Engineer: The target is the ferrous iron transporter FeoA-like domain-containing protein from a Planctomycetota bacterium.

Target sequence: MSPSEPSLATLALNHRGIVREVVGNGAAADRLRELGLTRGTSVELLRQAPFGGPMIFSLRGYQLCLRPTEAAKVLVGLSTSPQ

Starting nanobody, numbered sequentially along the chain: QVQLVESGGGLVQAGGSLRLSCAVSGRTFSVKSMGWFRQAPGKEREFVAGINRDGRPFYVADSAKGRFTISRDNAKNSVYLQMDSLKPEDTALYYCAASRIIFLSISGGEEIFDYWGQGTQVTVSS

The two are predicted to dock like this:
């Protein structure tokens, strides 16, 4: 993964990203996709605990809690806050 | 809103088994995950096991691995904790808790659970 590519782990609080892809293969990546982290999904960061703590995202009408290392696997495109 | 009622606690000898149940009622569609917590006298409340709506556990405490199994029956709106090979240190008040948040893995403590039962006592004698 390029250090410059945005992911869910790089979202600022209350900002949105549009999912491009989930990187990697295997059960963890498959589970992220099953949870609705698929191309085109809008995802907003609602909360983040400090020091590498968990991140709570809003998507598809529900909330999902991910560690930063899990969130880093989900690449996003540029987005702005919705109006 | 959502109400949680635990049952199945009691007194059991070390090495024995118990099955705790948690009946969920009210606005059950908003419940995305469930968990079991416990609090022994003089100790902090401990997260024991958690399960998402899809029936996949997302957490089991190291102290419970291999001995406790969390499961759920969505048709009965119930969550279970099967506790085998019980030890005196498992003695605690066990709480059922529910959250509107889906978890991929363990992410936090009790503050992210929105609804709590009143607890059921488990006492394990030697």

Analyst: All structures and changes in binding here are computed, not measured.

Engineer: The binder's Arg56, in CDR2, forms a salt bridge with the target's Glu34 and lies near the like-charged Arg31. Does R56K compromise recognition of the target?

Analyst: No, predicted recognition is about the same. Lysine keeps the bridge to Glu34 and no longer sits close to Arg31, but easing that repulsion apparently matters little. Arg56 stays.

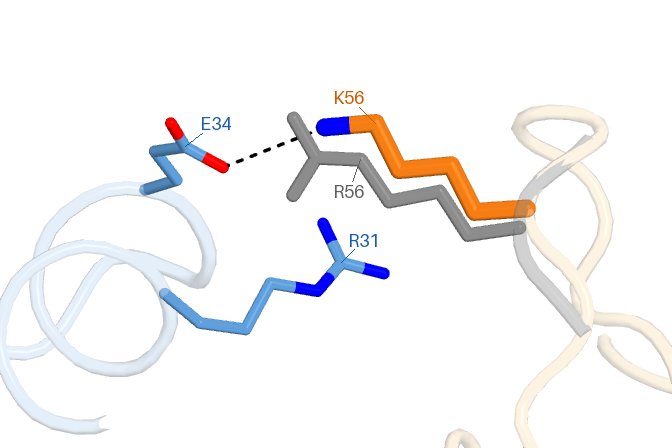
R56K beside the target's Arg31 and Glu34, with the old side chain gray, the new one orange and target residues blue. The close-ups each come from a single predicted structure, whose polar contacts are dashed; the text follows the consensus of the predictions, so the two can differ.

Engineer: Ser105, in the binder's CDR3, hydrogen-bonds to the target's Arg67 and Glu70. Is S105V a gain, a loss or neutral for binding?

Analyst: A large predicted loss, and the mutant cannot be placed reliably on the target. Valine has no hydroxyl and adds a branched, greasy group beside charged residues, which probably disrupts a small polar site. Serine stays.

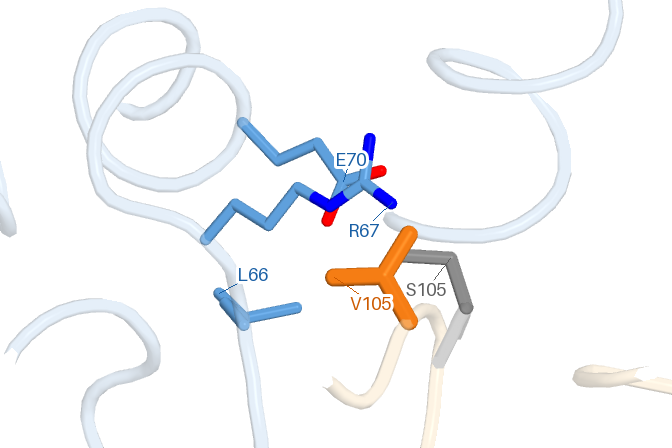
S105V with the target's Leu66, Arg67 and Glu70.

Engineer: Next along CDR3, Ile106 makes a backbone hydrogen bond to the target's Arg67. Is I106W predicted to strengthen or weaken binding?

Analyst: Predicted to strengthen it, so this mutant becomes the best design so far. Tryptophan keeps the same backbone bond and adds no steady contact, which leaves the gain unexplained.

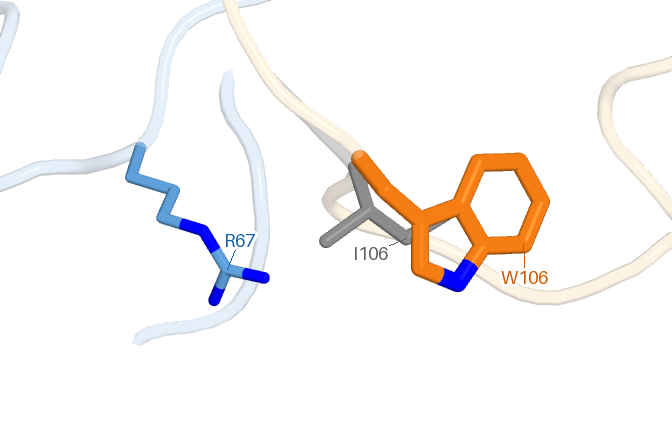
I106W with the target's Arg67.

Engineer: The binder's Asp54, in CDR2, forms a salt bridge with the target's Arg31. Which way does D54E shift affinity?

Analyst: Neither way; predicted affinity is about level with the best design so far. The longer glutamate keeps the charge but makes no lasting contact, suggesting that this bridge contributes little. Asp54 stays.

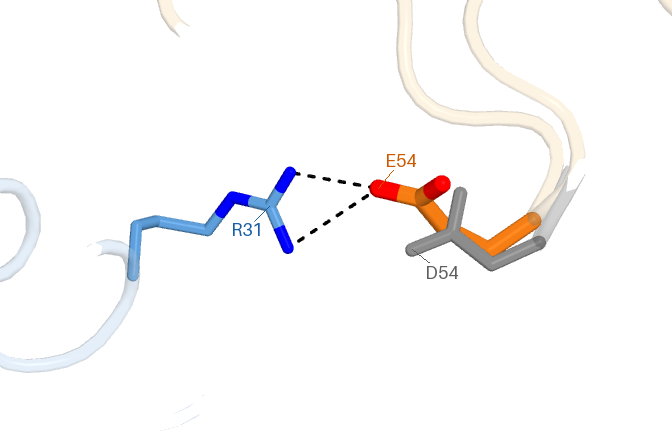
D54E with the target's Arg31.

Engineer: Phe103, in the binder's CDR3, rests against Cys65 on a target strand. Is F103K bad news for binding?

Analyst: Yes, the prediction is far worse, with no dependable binding arrangement. A flexible, charged chain is probably a poor replacement for a flat, nonpolar ring covering the cysteine. Phe103 stays.

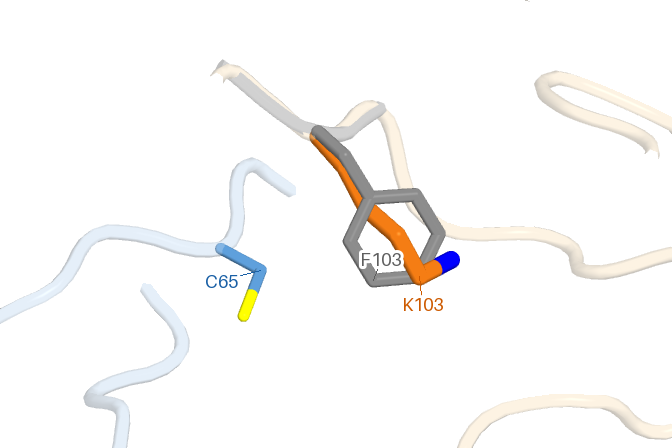
F103K with the target's Cys65.

Engineer: The binder's Ser107, also in CDR3, touches Pro54 in a target loop. Does S107I compromise recognition?

Analyst: Yes, predicted recognition is worse, so serine stays. Isoleucine reaches the target's Gly53 and Arg67 as well as Pro54, but more contact need not mean a better fit. Its branched bulk may crowd these loops or strain CDR3.

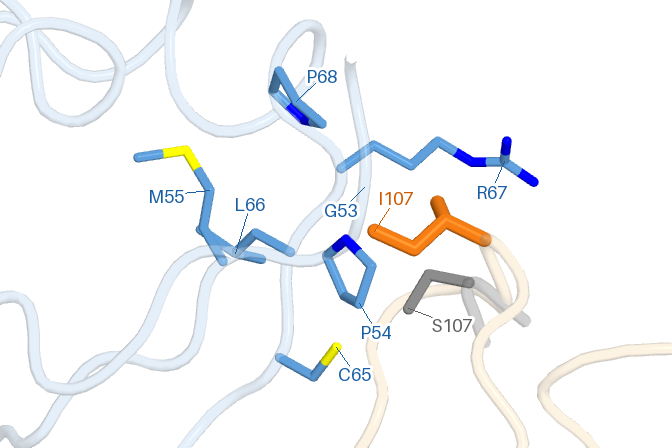
S107I among the target's Gly53, Pro54, Cys65, Arg67 and their neighbours.

Engineer: Asn52, in the binder's CDR2, only grazes the target's Arg31. Would you label N52D a gain, a loss or neutral?

Analyst: Neutral in the predictions. Aspartate does form a salt bridge with Arg31, but pairing charges means giving up contacts with water, which may cancel the benefit. The substitution is not kept.

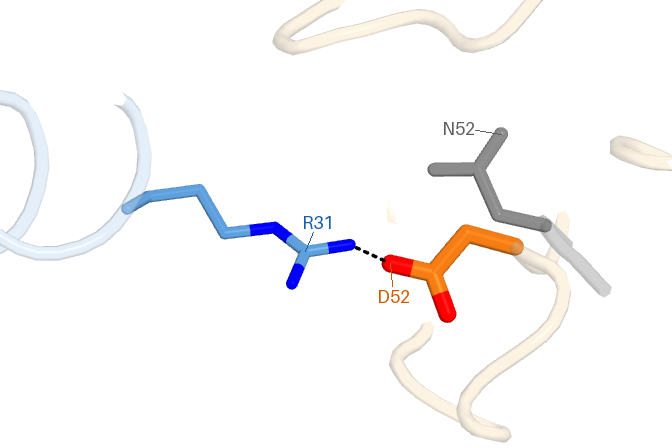
N52D with the target's Arg31.

Engineer: Lys32, in the binder's CDR1, has no consistent contact with the target. Is K32N predicted to strengthen or weaken binding?

Analyst: Neither; predicted binding stays about the same. Asparagine brushes the target's Tyr62, while the binder's Arg56 stops leaning on the target's Arg31. This position seems peripheral, and lysine stays.

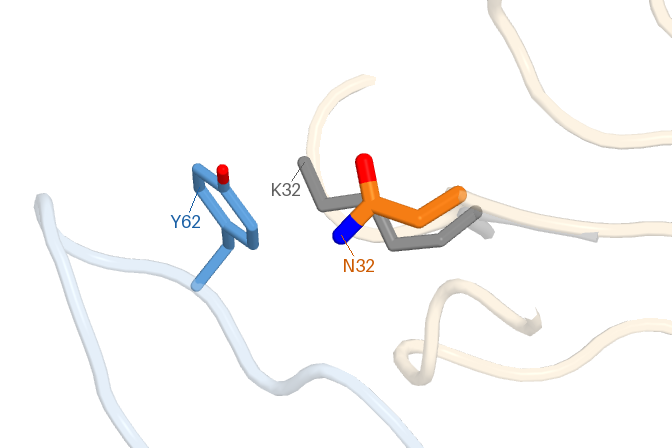
K32N with the target's Tyr62.

Engineer: The binder's Leu104, in CDR3, nestles among the target's helical residues Arg31, Leu32 and Glu70 and the strand residue Leu66. In which direction does L104F move affinity?

Analyst: Upward; affinity likely rises, and this becomes the best design so far. Phenylalanine keeps those contacts, reaches the target's Ala28 and Leu35, and gains a backbone hydrogen bond with Cys65. The ring probably fills a largely hydrophobic pocket more completely, outweighing the loss of the bond from the binder's Ser105 to Arg67.

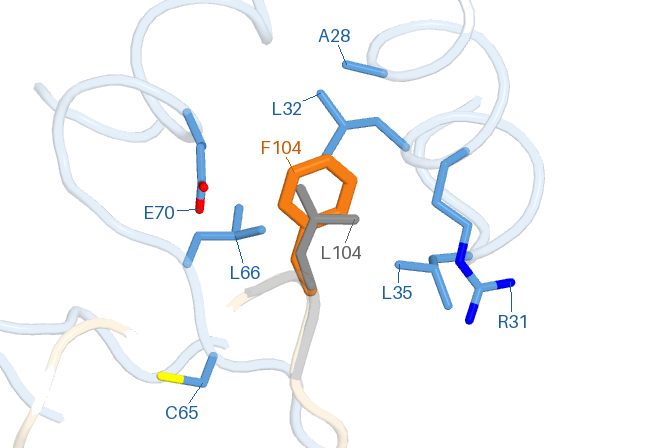
L104F amid the target's Ala28, Arg31, Leu32, Leu35, Cys65, Leu66 and Glu70.

Engineer: Ile102, in the binder's CDR3, lies against the target's Tyr62 and Leu64, and its backbone hydrogen-bonds to the backbone of Gln63 and Cys65. Is I102F bad news for binding?

Analyst: No, it's predicted to be good news, and it joins Trp106 and Phe104 in the best design so far. The ring retains those interactions and extends to the target's Leu35, although the binder's Ile101 loses touch with Leu64. It likely spans the hydrophobic surface between strand and helix while the backbone stays paired, as in a beta sheet.

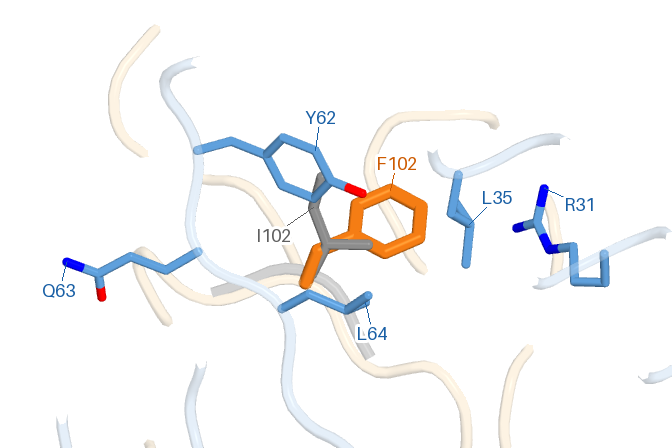
I102F with the target's Arg31, Leu35, Tyr62, Gln63 and Leu64.

Engineer: Its CDR3 neighbour Ile101 now contacts the target's Ile56, Gln63 and Cys65. Does I101Y compromise recognition?

Analyst: Yes, recognition is predicted to suffer. Tyrosine keeps Ile56 and Gln63 but loses Cys65, and the binder's Phe102 loses Leu35. The longer ring may nudge this segment out of place, whereas compact, branched isoleucine suits a strand. Ile101 stays.

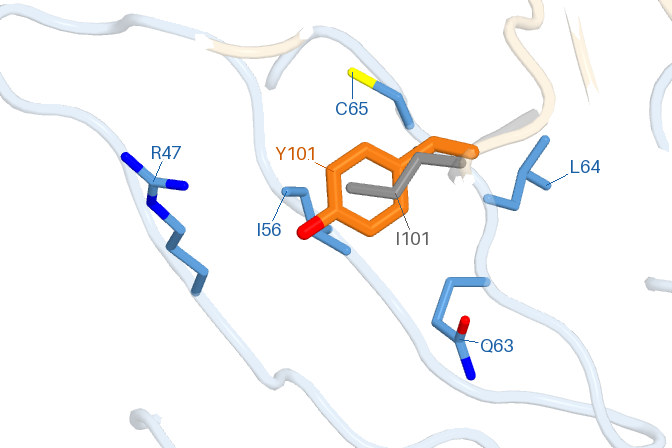
I101Y with the target's Arg47, Ile56, Gln63, Leu64 and Cys65.

Engineer: The binder's Phe103 still covers the target's Cys65. Is F103D a gain, a loss or neutral?

Analyst: A large predicted loss. Aspartate hardly reaches Cys65, and the binder's Ile101 regaining the target's Leu64 does not compensate. Since both charges fare badly here, the likely problem is removing the nonpolar ring. Phe103 stays.

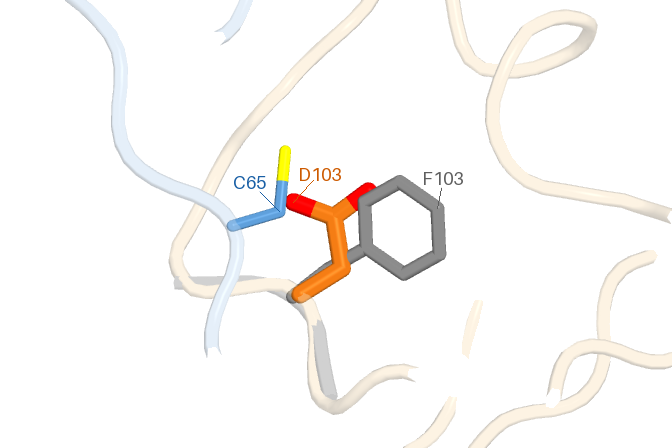
F103D with the target's Cys65.

Engineer: The binder's Phe104 touches the target's Ala28, Arg31, Leu32, Leu35, Leu66 and Glu70, with a backbone bond to Cys65. Is the reversion F104L predicted to strengthen or weaken binding?

Analyst: Predicted to weaken it greatly. Leucine keeps the backbone bond, and the binder's Ser105 recovers its bond to Arg67, but the contacts with Ala28 and Leu35 disappear. That points to pocket filling as the ring's main contribution. Phe104 stays.

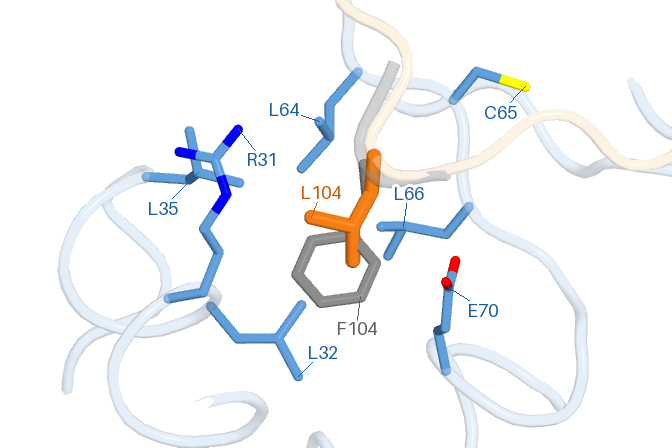
F104L with the target's Arg31, Leu32, Leu35, Leu64, Cys65, Leu66 and Glu70.

Engineer: With Phe104 in that same pocket, which way does F104K shift affinity?

Analyst: Sharply downward in the predictions, and no trustworthy complex emerges. Even with the target's Glu70 nearby, lysine would probably bury a charge among leucines and beside Arg31. Phenylalanine is retained.

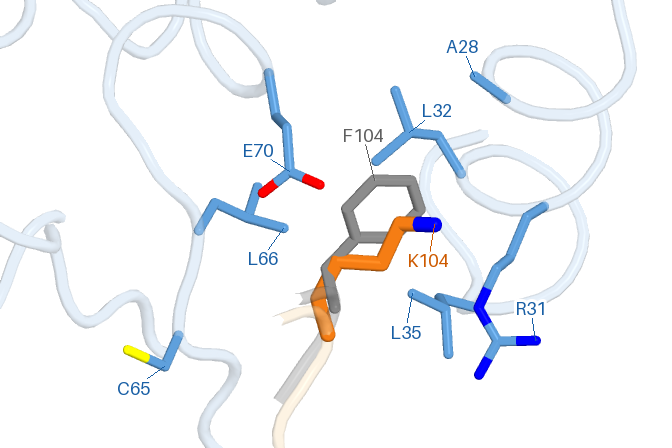
F104K with the target's Ala28, Arg31, Leu32, Leu35, Cys65, Leu66 and Glu70.

Engineer: Ile112, later in the binder's CDR3, contacts the target's Pro54 and Ile56. Is I112L bad news for binding?

Analyst: No, the predicted news is good, and this becomes the best design so far. Leucine keeps Ile56 and gives up Pro54, while the binder's Phe102 picks up the target's Arg31. Moving the branch point may let the loop settle differently, but the contacts alone do not establish why.

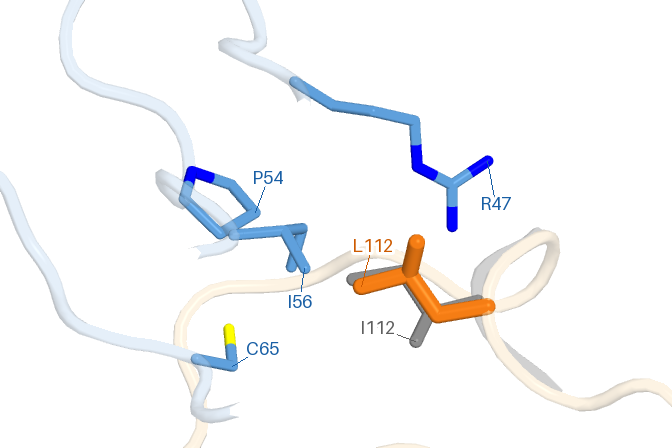
I112L with the target's Arg47, Pro54, Ile56 and Cys65.

Engineer: The binder's Arg56 bridges to the target's Glu34 while lying against Arg31 despite their like charges. Does R56D compromise recognition?

Analyst: No, predicted recognition is essentially unaffected. Aspartate still touches Arg31 and now forms its salt bridge there instead of with Glu34. This helix offers partners of both signs, which may explain why arginine, lysine and aspartate fare alike. Arg56 stays.

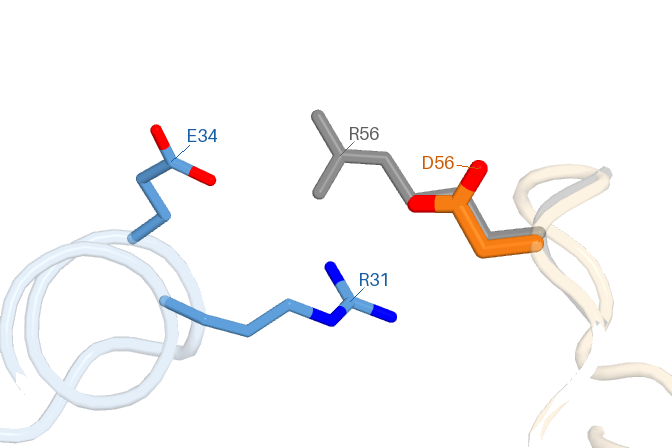
R56D with the target's Arg31 and Glu34.

Engineer: The binder's Phe102 touches the target's Arg31, Leu35, Tyr62 and Leu64, with backbone bonds to Gln63 and Cys65. Is F102W a gain, a loss or neutral?

Analyst: Neutral, as modelled. Tryptophan preserves everything except the Arg31 contact. The site seems to accept either ring without rewarding extra size, so Phe102 stays.

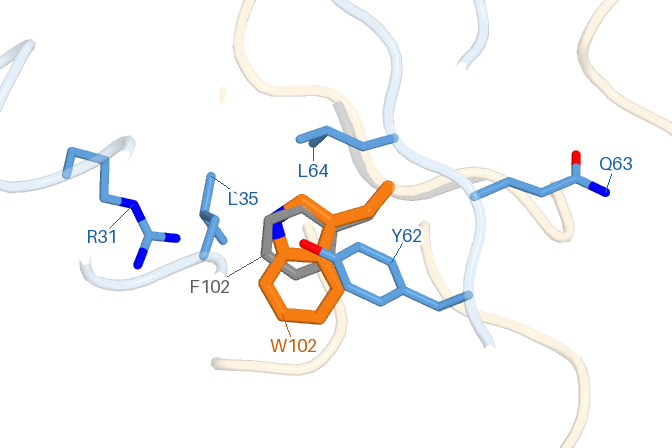
F102W with the target's Arg31, Leu35, Tyr62, Gln63 and Leu64.

Engineer: Which design is best overall?

Analyst: The one carrying I102F, L104F, I106W and I112L, all in CDR3. It is predicted to bind far better than the start, and its interface is modelled with confidence.

Final sequence: QVQLVESGGGLVQAGGSLRLSCAVSGRTFSVKSMGWFRQAPGKEREFVAGINRDGRPFYVADSAKGRFTISRDNAKNSVYLQMDSLKPEDTALYYCAASRIFFFSWSGGEELFDYWGQGTQVTVSS

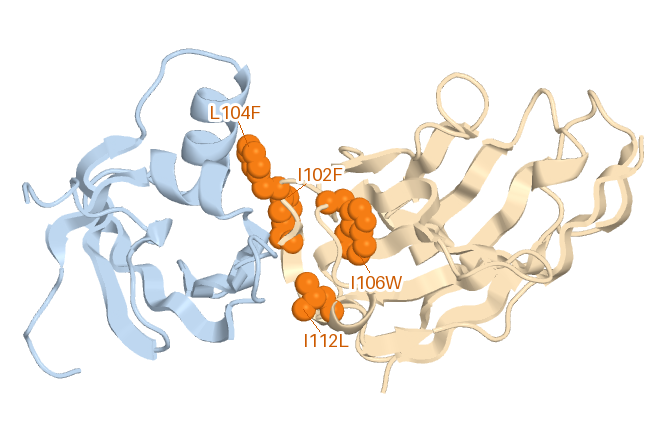
The whole final complex, with the target pale blue, the binder pale orange and side chains that differ from the start shown as orange spheres.

Engineer: What does this target want from a binder?

Analyst: The predictions favor a CDR3 that pairs its backbone with the target's strand at Gln63 and Cys65 and presents well-fitted hydrophobic side chains. Binder position 104 does best with phenylalanine, reaching the target's Ala28 and Leu35. Position 102 favors an aromatic ring over Leu35, Tyr62 and Leu64, and position 103 favors keeping phenylalanine against Cys65. Near the target's Ile56, the preference is for isoleucine at 101 and leucine at 112. Tryptophan is favored at 106, for unclear reasons, and small, polar serine at 105, by the target's Glu70, and at 107, by Arg67.

The predictions argue against charge at 103 or 104, shrinking 104 to leucine, tyrosine at 101, and branched hydrophobic residues at 105 or 107. Rearranging CDR2 salt bridges around the target's Arg31 and Glu34 makes little predicted difference, so the fit of CDR3 appears to carry this interface.